Substitutions in a minibinder against a Meiothermus nucleotidyl transferase domain protein

The target was a polymerase nucleotidyl transferase domain-containing protein from Meiothermus.

Target sequence: MTIRERILKQLDALSPAQLAELLDDLEARTRPPLNKEAVLALREPIRALAQRYGVERLWLFGSVVRGTAQAGSDVDFLAQFARAKLEDRLDFKEGLEALLGWPVEVVEVAHLHPEVQESIWAEAVEL

Starting binder: MNRFQMRRYLYFTLRNVYGLPKSAATDLVLLYTEFAEGPLDFGRIPRHIERFERRYGPRHEEGLRRGIEFILIQIARAKAAQ

Folding the sequences together gives this model.
């Protein structure tokens, strides 16, 4: 039995809720990654979110900046929070995900591991 | 163990022992940072747990349950040592 045939057979056994979860997974796996230019085109609404949640400075880094992002990659931001509570950090991340339509990671400058600082700062693009 | 070593230990445990995705592990480490490294406020924790269950629970129910319990224990240990 081919992989395709095995998949089709398994779909018949799934509930509507299971099919919805599977569809979300497939779309996430096949969604083309955002490139740097597409993220920068949204600079103004990204800055508005940052201001709303107390982010003083924001950078894009990682595979999107390097041009090596693949399906399943996060969009990586580095953020300097002025007066951050947990709620602001979580809401900012979710707001960026809603705006971009792609998984987002937000790393705080204050939490940045010393071992990776040089490499991240070398590629970071301020928004 | 300093704060960077502790956060790294928590992150890798959440990823490797409980099988949580990067986003969930990051969020749970942020929960630890907020309440272990800052003032403990029990009243704020339940809504964050509900948020994590809503966001990650459908795909990661068991790992999320164990990961949350693990993080709450680590918060309690950090406060008891102060």

All structures and binding changes here were predicted by computation, and none was measured.

Round 1 introduced L31M and F35D into the starting binder, which served as the first template. What the pair did, basically, was sharply reduce predicted binding. Leu31 and Phe35, in the binder's second helix, had only grazed the target's Leu86, yet the variant could not be placed reliably on the target. A charge beside that leucine may have been unwelcome, though the two substitutions could not be judged separately.

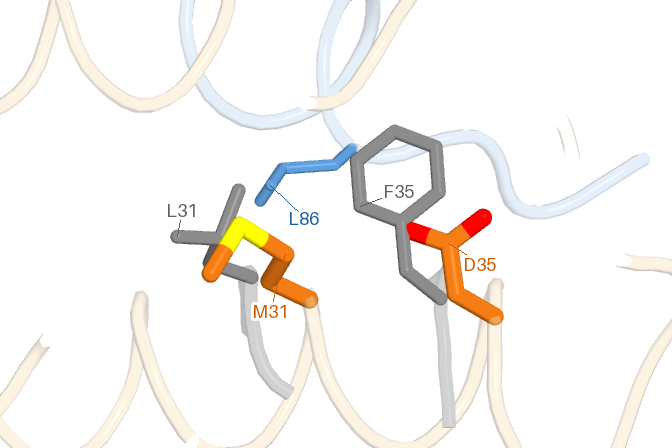
L31M and F35D near the target's Leu86, with old side chains in gray, new ones in orange and target residues in blue. Dashes in these pictures mark polar contacts in a single prediction; some don't hold up in repeat predictions, and the text doesn't count them.

In round 2, T26S with Y56W was predicted to leave binding about the same. Serine kept the hydroxyl of the second helix's Thr26, and with it a hydrogen bond to Glu105 on a target strand. In the third helix, Tyr56 had just brushed the target's Lys93, and tryptophan found no lasting partner. The template was unchanged.

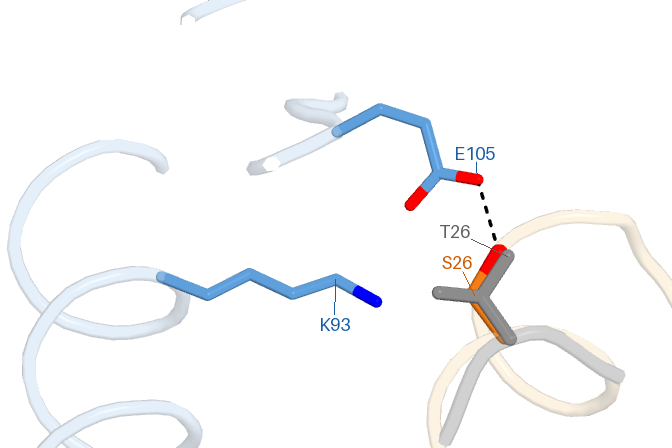
T26S with the target's Lys93 and Glu105.

Round 3 tried H48N, which was highly beneficial for predicted binding. His48, in the binder's third helix, had rested against the target's Leu86 and Glu87. Asparagine kept both contacts and added a hydrogen bond to Glu87, probably because its amide offered a well-placed donor to the carboxylate. The gain came even though the binder's Arg47 lost its salt bridge to the same glutamate. This variant became the template.

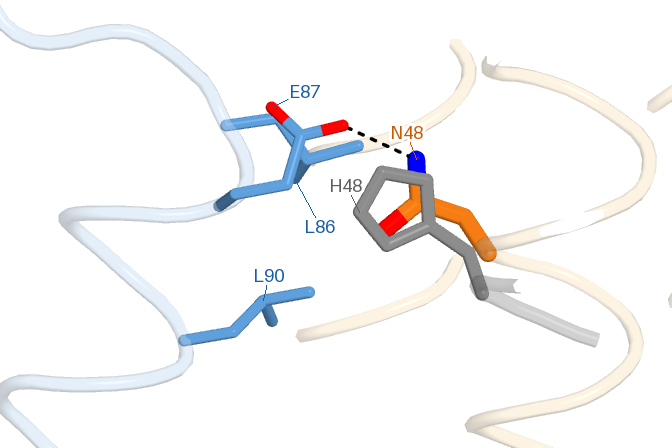
H48N with the target's Leu86, Glu87 and Leu90.

Bearing E34A and F52L, the round 4 binder was expected to bind much less strongly. Glu34, in the second helix, had lain against the target's Lys85 and Leu86, hydrogen bonded to the Leu86 backbone and formed a salt bridge with Arg89. Alanine retained only the Leu86 packing. In the third helix, leucine lost the contact Phe52 had made with the target's Leu90. Leu86 also exchanged the binder's Leu30 for Phe35 as a partner. Either shrunken side chain could have caused the loss, and neither was kept.

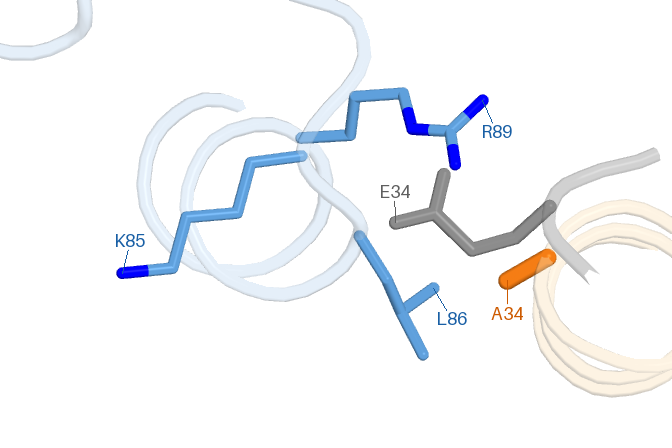
E34A with the target's Lys85, Leu86 and Arg89.

Round 5 combined L31V and E34R, which made the modelled interaction far weaker than the template's. No dependable bound structure emerged. Reversing the charge at binder position 34 could have repelled the target's Lys85 and Arg89, while valine, which is less suited to helices than leucine, could have unsettled the second helix. Both were dropped.

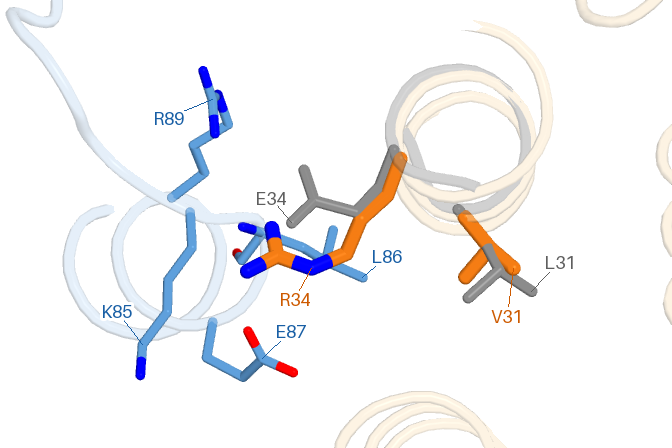
E34R and L31V laid onto the earlier design's pose, with the target's Lys85, Leu86, Glu87 and Arg89.

What R8M did in round 6, basically, was leave predicted binding as it was. Arg8, in the binder's first helix, had touched the target's His113 and paired with Glu115. Methionine preserved the His113 contact without the salt bridge, suggesting that this charge pair contributed little. The template retained arginine.

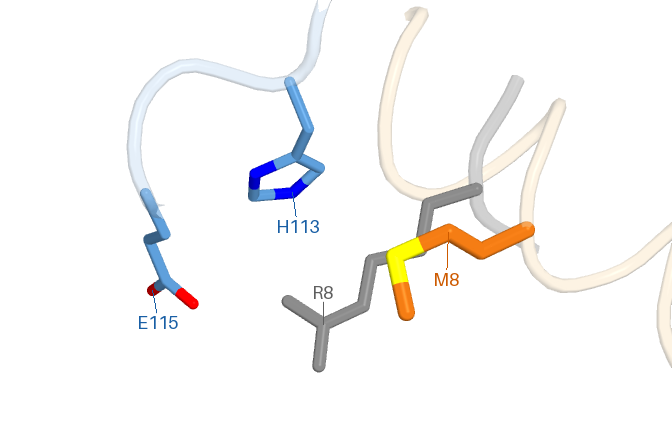
R8M with the target's His113 and Glu115.

In round 7, E34Y was predicted to weaken binding. Tyrosine reached the target's Ala84, Lys85, Leu86 and His111 and hydrogen bonded to Glu108, but gave up glutamate's bonds to the Leu86 backbone and Arg89. Meanwhile the binder's Phe4 and Arg7 lost contact with His111, and its Ser23 lost a backbone hydrogen bond to the target's Lys93. The bulky ring seemed to make its new contacts at the expense of established ones, and it was set aside.

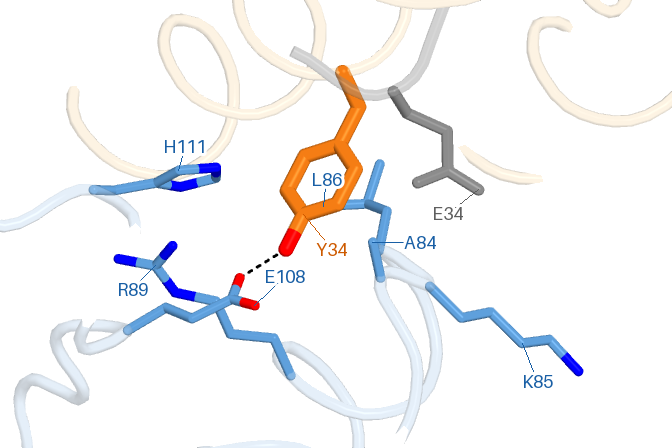
E34Y with the target's Ala84, Lys85, Leu86, Arg89, Glu108 and His111.

Round 8 paired R3P with T26S. As far as predicted binding went, the combination was beneficial. Binder position 3, at the start of the first helix, had no persistent target contact before or after, and Ser26 kept the hydrogen bond to the target's Glu105. The binder's Glu34 even lost its salt bridge to the target's Arg89, so the contacts did not explain the gain. Proline often suits the first turn of a helix, but it was never tested alone. Both substitutions entered the template.

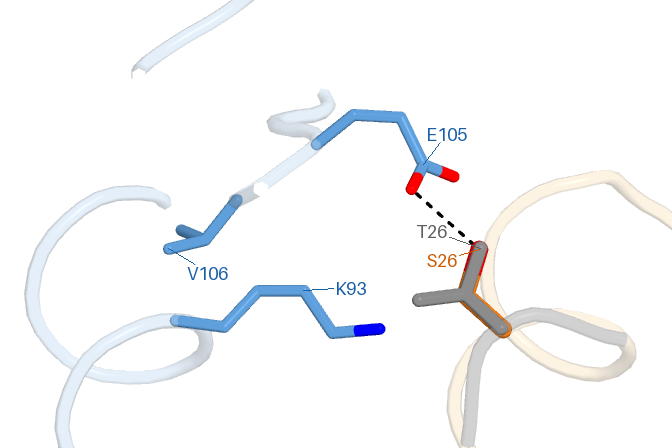
T26S with the target's Lys93, Glu105 and Val106.

With K22M and L31I in round 9, the binder was computed to bind far less strongly. Both second-helix positions had been marginal, with Lys22 skimming the target's Asp74 and Glu105, and Leu31 its Leu86. Met22 now lay against the target's Val107 and made a backbone hydrogen bond to Glu105, while Ile31 settled against Leu86. However, the binder shifted. Its Ser23 gained packing with Glu105 and its Tyr11 reached the target's His111 and Leu112, but Phe4 lost those two partners and His113. The new arrangement was apparently a poor exchange, and the template stayed as it was.

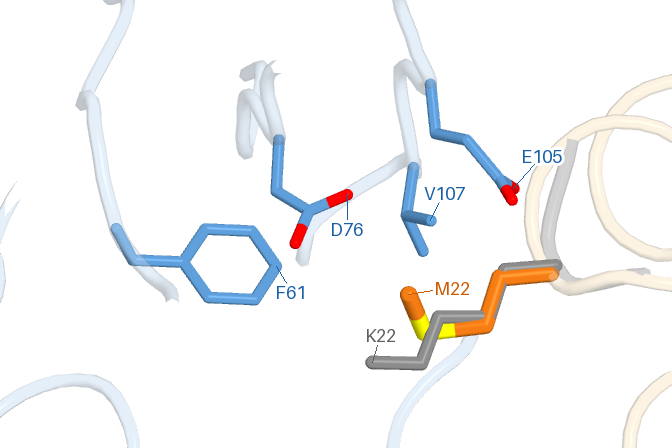
K22M with the target's Phe61, Asp76, Glu105 and Val107, the old binder laid onto the new pose.

Round 10 brought D27Y and R51N, which made the predicted interaction much weaker relative to the template. Asp27 in the second helix and Arg51 in the third had both leaned on the target's Leu90, the former pairing with Lys93 and the latter with Asp91 and Glu94. With both charges removed, the binder's position became uncertain. The pair was discarded.

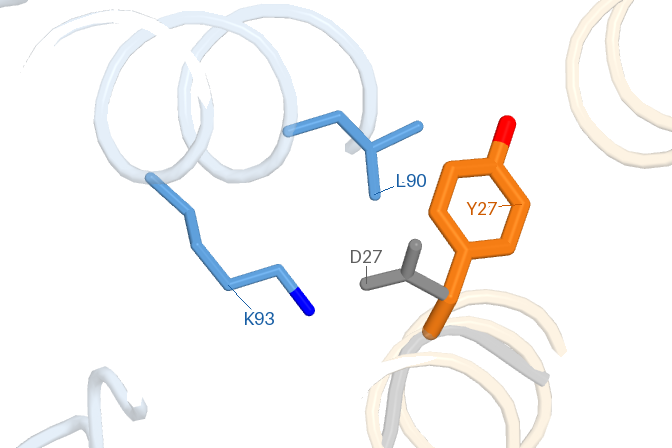
D27Y laid onto the earlier design's pose, with the target's Leu90 and Lys93.

Round 11 tested N48S, and what it did was greatly reduce predicted binding, leaving no trustworthy complex. Serine can also donate a hydrogen bond, but it was probably too short to reproduce asparagine's bond to the target's Glu87 and its fit against Leu86. Asn48 stayed.

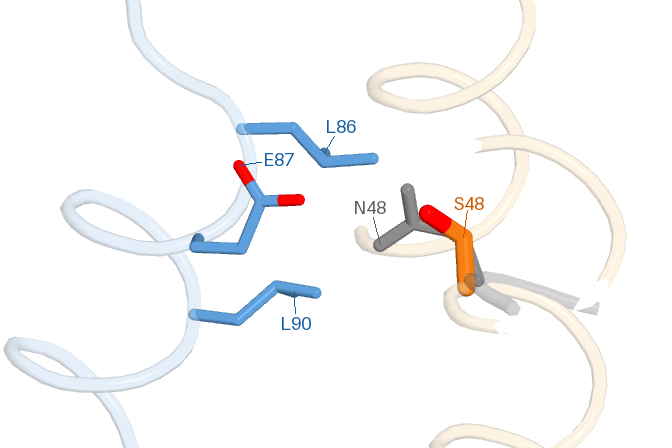
N48S with the target's Leu86, Glu87 and Leu90.

In round 12, Q5E with E53Q was predicted to strengthen binding. Gln5, in the first helix, had lacked a regular partner, whereas glutamate hydrogen bonded to His113 in a target loop. Position 53, in the third helix, made no sustained contact in either form. A carboxylate accepting a hydrogen bond from histidine was a plausible source of the gain, but neither substitution was isolated. Both were carried into the template.

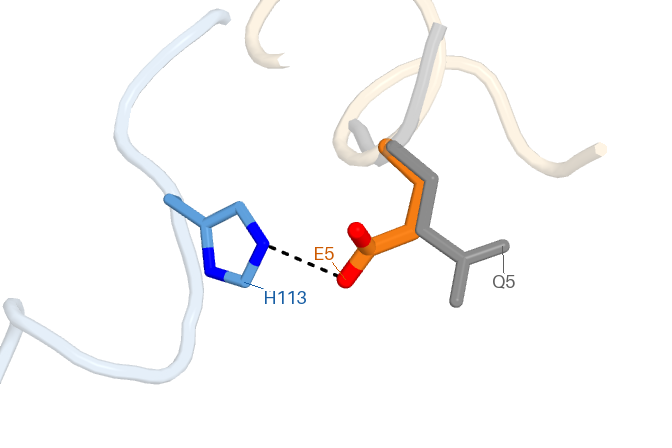
Q5E with the target's His113.

F35M, in round 13, was highly detrimental to modelled binding. Methionine lost Phe35's faint contact with the target's Leu86, and the binder's Asn48 stopped packing against the target's Glu87. So large an effect from so light a contact suggested that the ring helped hold the binder's helices in position, which would also fit round 1. Phenylalanine was retained.

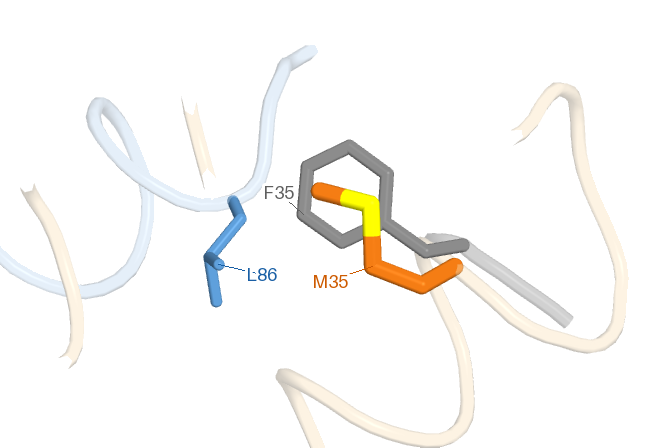
F35M with the target's Leu86.

Bearing P58Q, the round 14 binder was expected to bind with essentially unchanged strength. Neither residue at this third-helix position engaged the target consistently, so there was little to gain or lose at the interface. The template kept proline.

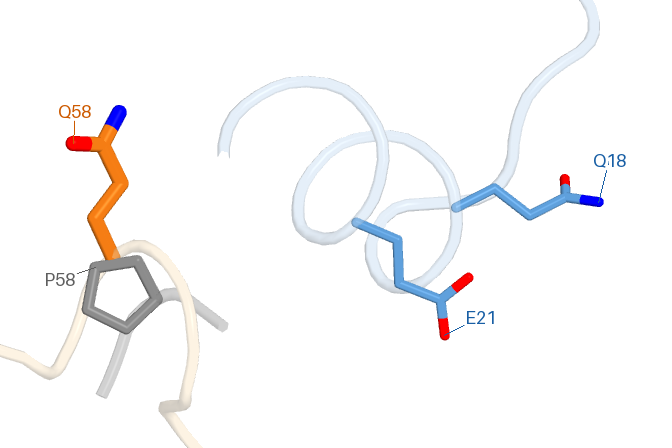
P58Q with the target's Gln18 and Glu21.

Round 15 made R51L, which left the predicted interaction far weaker than the template's. The variant had no well-defined binding position. Leucine might seem a natural partner for the target's Leu90, but arginine had supplied both a hydrocarbon stem for that residue and a charged tip for Asp91 and Glu94. Together with round 10, this suggested that the site needed reach and positive charge. Arg51 remained.

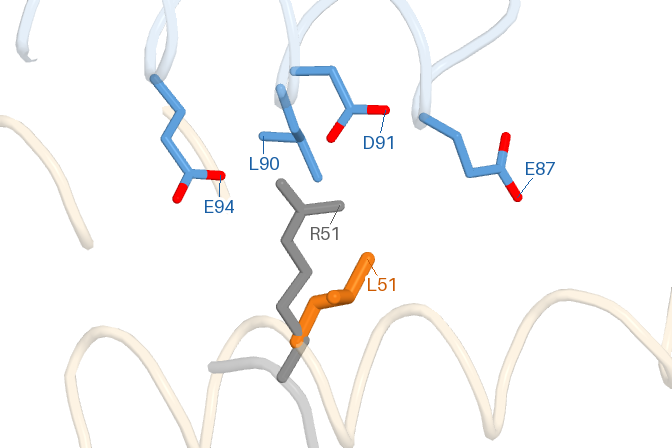
R51L with the target's Glu87, Leu90, Asp91 and Glu94.

What E5R and E34D did in round 16 was cut predicted binding sharply. Arginine at binder position 5 lost the hydrogen bond to the target's His113. Asp34 kept the packing and backbone hydrogen bond with the target's Leu86 and remained near the like-charged Glu87, but no longer reached Lys85. Either loss could have mattered, and both substitutions were left behind.

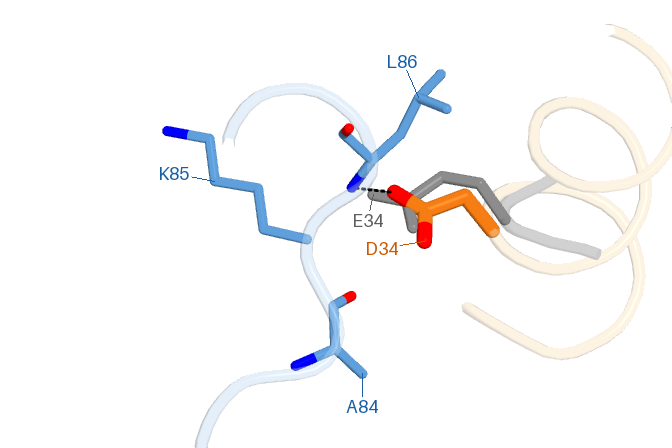
E34D with the target's Ala84, Lys85 and Leu86.

In round 17, F4M with E34D was predicted to weaken binding. Phe4, in the first helix, had spanned the target's His111, Leu112, His113 and Pro114, while methionine touched only the last two. The binder's Thr33 also lost His111. Asp34 again missed the target's Lys85, though this time it formed a salt bridge with Arg89. A flat ring may have covered the histidine-rich stretch better than a flexible chain, but aspartate could have shared the blame. The template was unchanged.

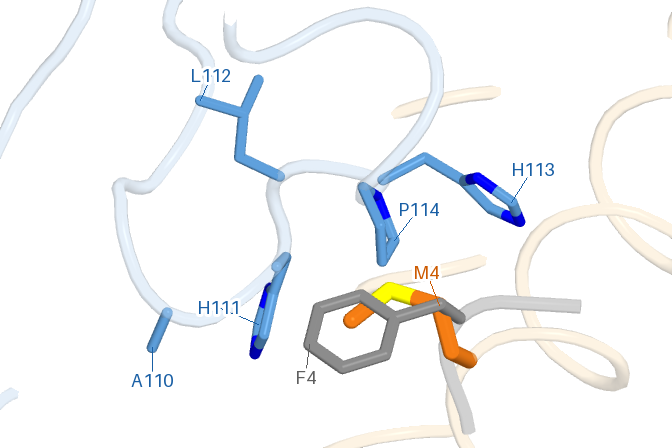
F4M with the target's Ala110, His111, Leu112, His113 and Pro114.

Round 18 combined R8K and N48G, which were very detrimental to computed binding. Lys8 kept the salt bridge to the target's Glu115 but lost His113. Gly48 lost all of asparagine's contacts, and the binder's Glu34 no longer bonded to the target's Leu86 backbone. Since position 8 had tolerated methionine and position 48 had not tolerated serine, glycine was the likelier cause. Neither was adopted.

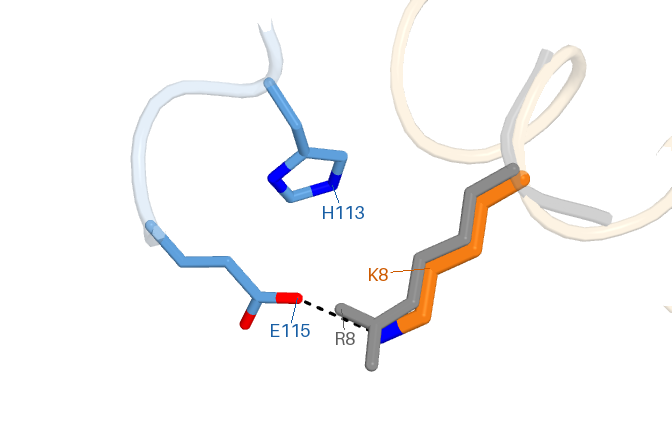
R8K with the target's His113 and Glu115.

With L30D in round 19, the binder was predicted to bind less strongly. Leu30, in the second helix, had nestled against the target's Leu86 and Arg89. Aspartate still touched Arg89 and formed a salt bridge with it, and the binder's Arg51 gained a hydrogen bond to the target's Leu90 backbone, but position 30 lost Leu86. The polar gains apparently did not repay the lost hydrophobic contact, and leucine stayed.

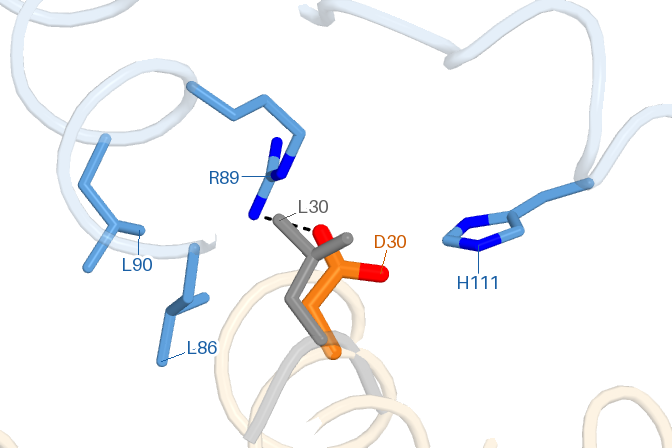
L30D with the target's Leu86, Arg89, Leu90 and His111.

The best design overall was the round 12 template, carrying R3P, Q5E, T26S, H48N and E53Q. It had a confidently modelled interface and was predicted to bind far better than the starting binder.

Final binder: MNPFEMRRYLYFTLRNVYGLPKSAASDLVLLYTEFAEGPLDFGRIPRNIERFQRRYGPRHEEGLRRGIEFILIQIARAKAAQ

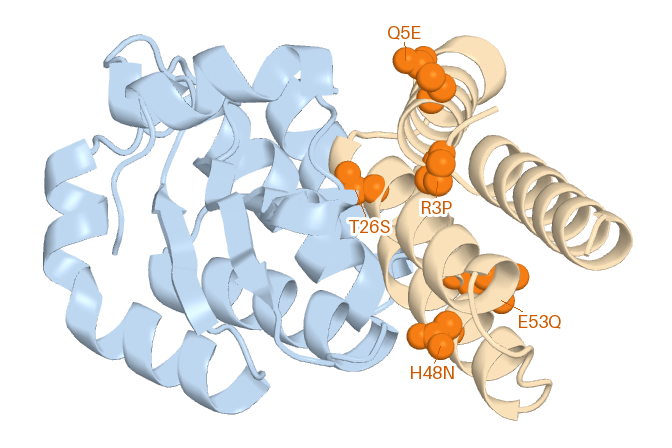
The whole final complex, with the target in pale blue, the binder in pale orange and side chains that differ from the start as orange spheres.

The predictions favored a binder that covered the target's Leu86 and Leu90 while matching the charges around them. The clearest preferences, from single substitutions, were asparagine at binder position 48 to bond with the target's Glu87, arginine at 51 to reach Asp91 and Glu94, hydrophobic leucine at 30, phenylalanine at 35, and glutamate over tyrosine at 34. Paired substitutions gave more tentative support to the binder's Asp27 facing the target's Lys93, Phe52 against Leu90, and Phe4 and Glu5 along the stretch from His111 to Pro114. Either hydroxyl side chain at binder position 26 reached the target's Glu105, and positions 8 and 58 each tolerated a replacement.

The predictions argued against shrinking the binder's Asn48, removing the charge of Arg51, placing a charge at position 30 or adding a bulky ring at 34. They also urged caution at lightly contacting positions such as 35 and possibly 31, and disfavored new contacts that came at the cost of the first helix's hold on the target's His111 region.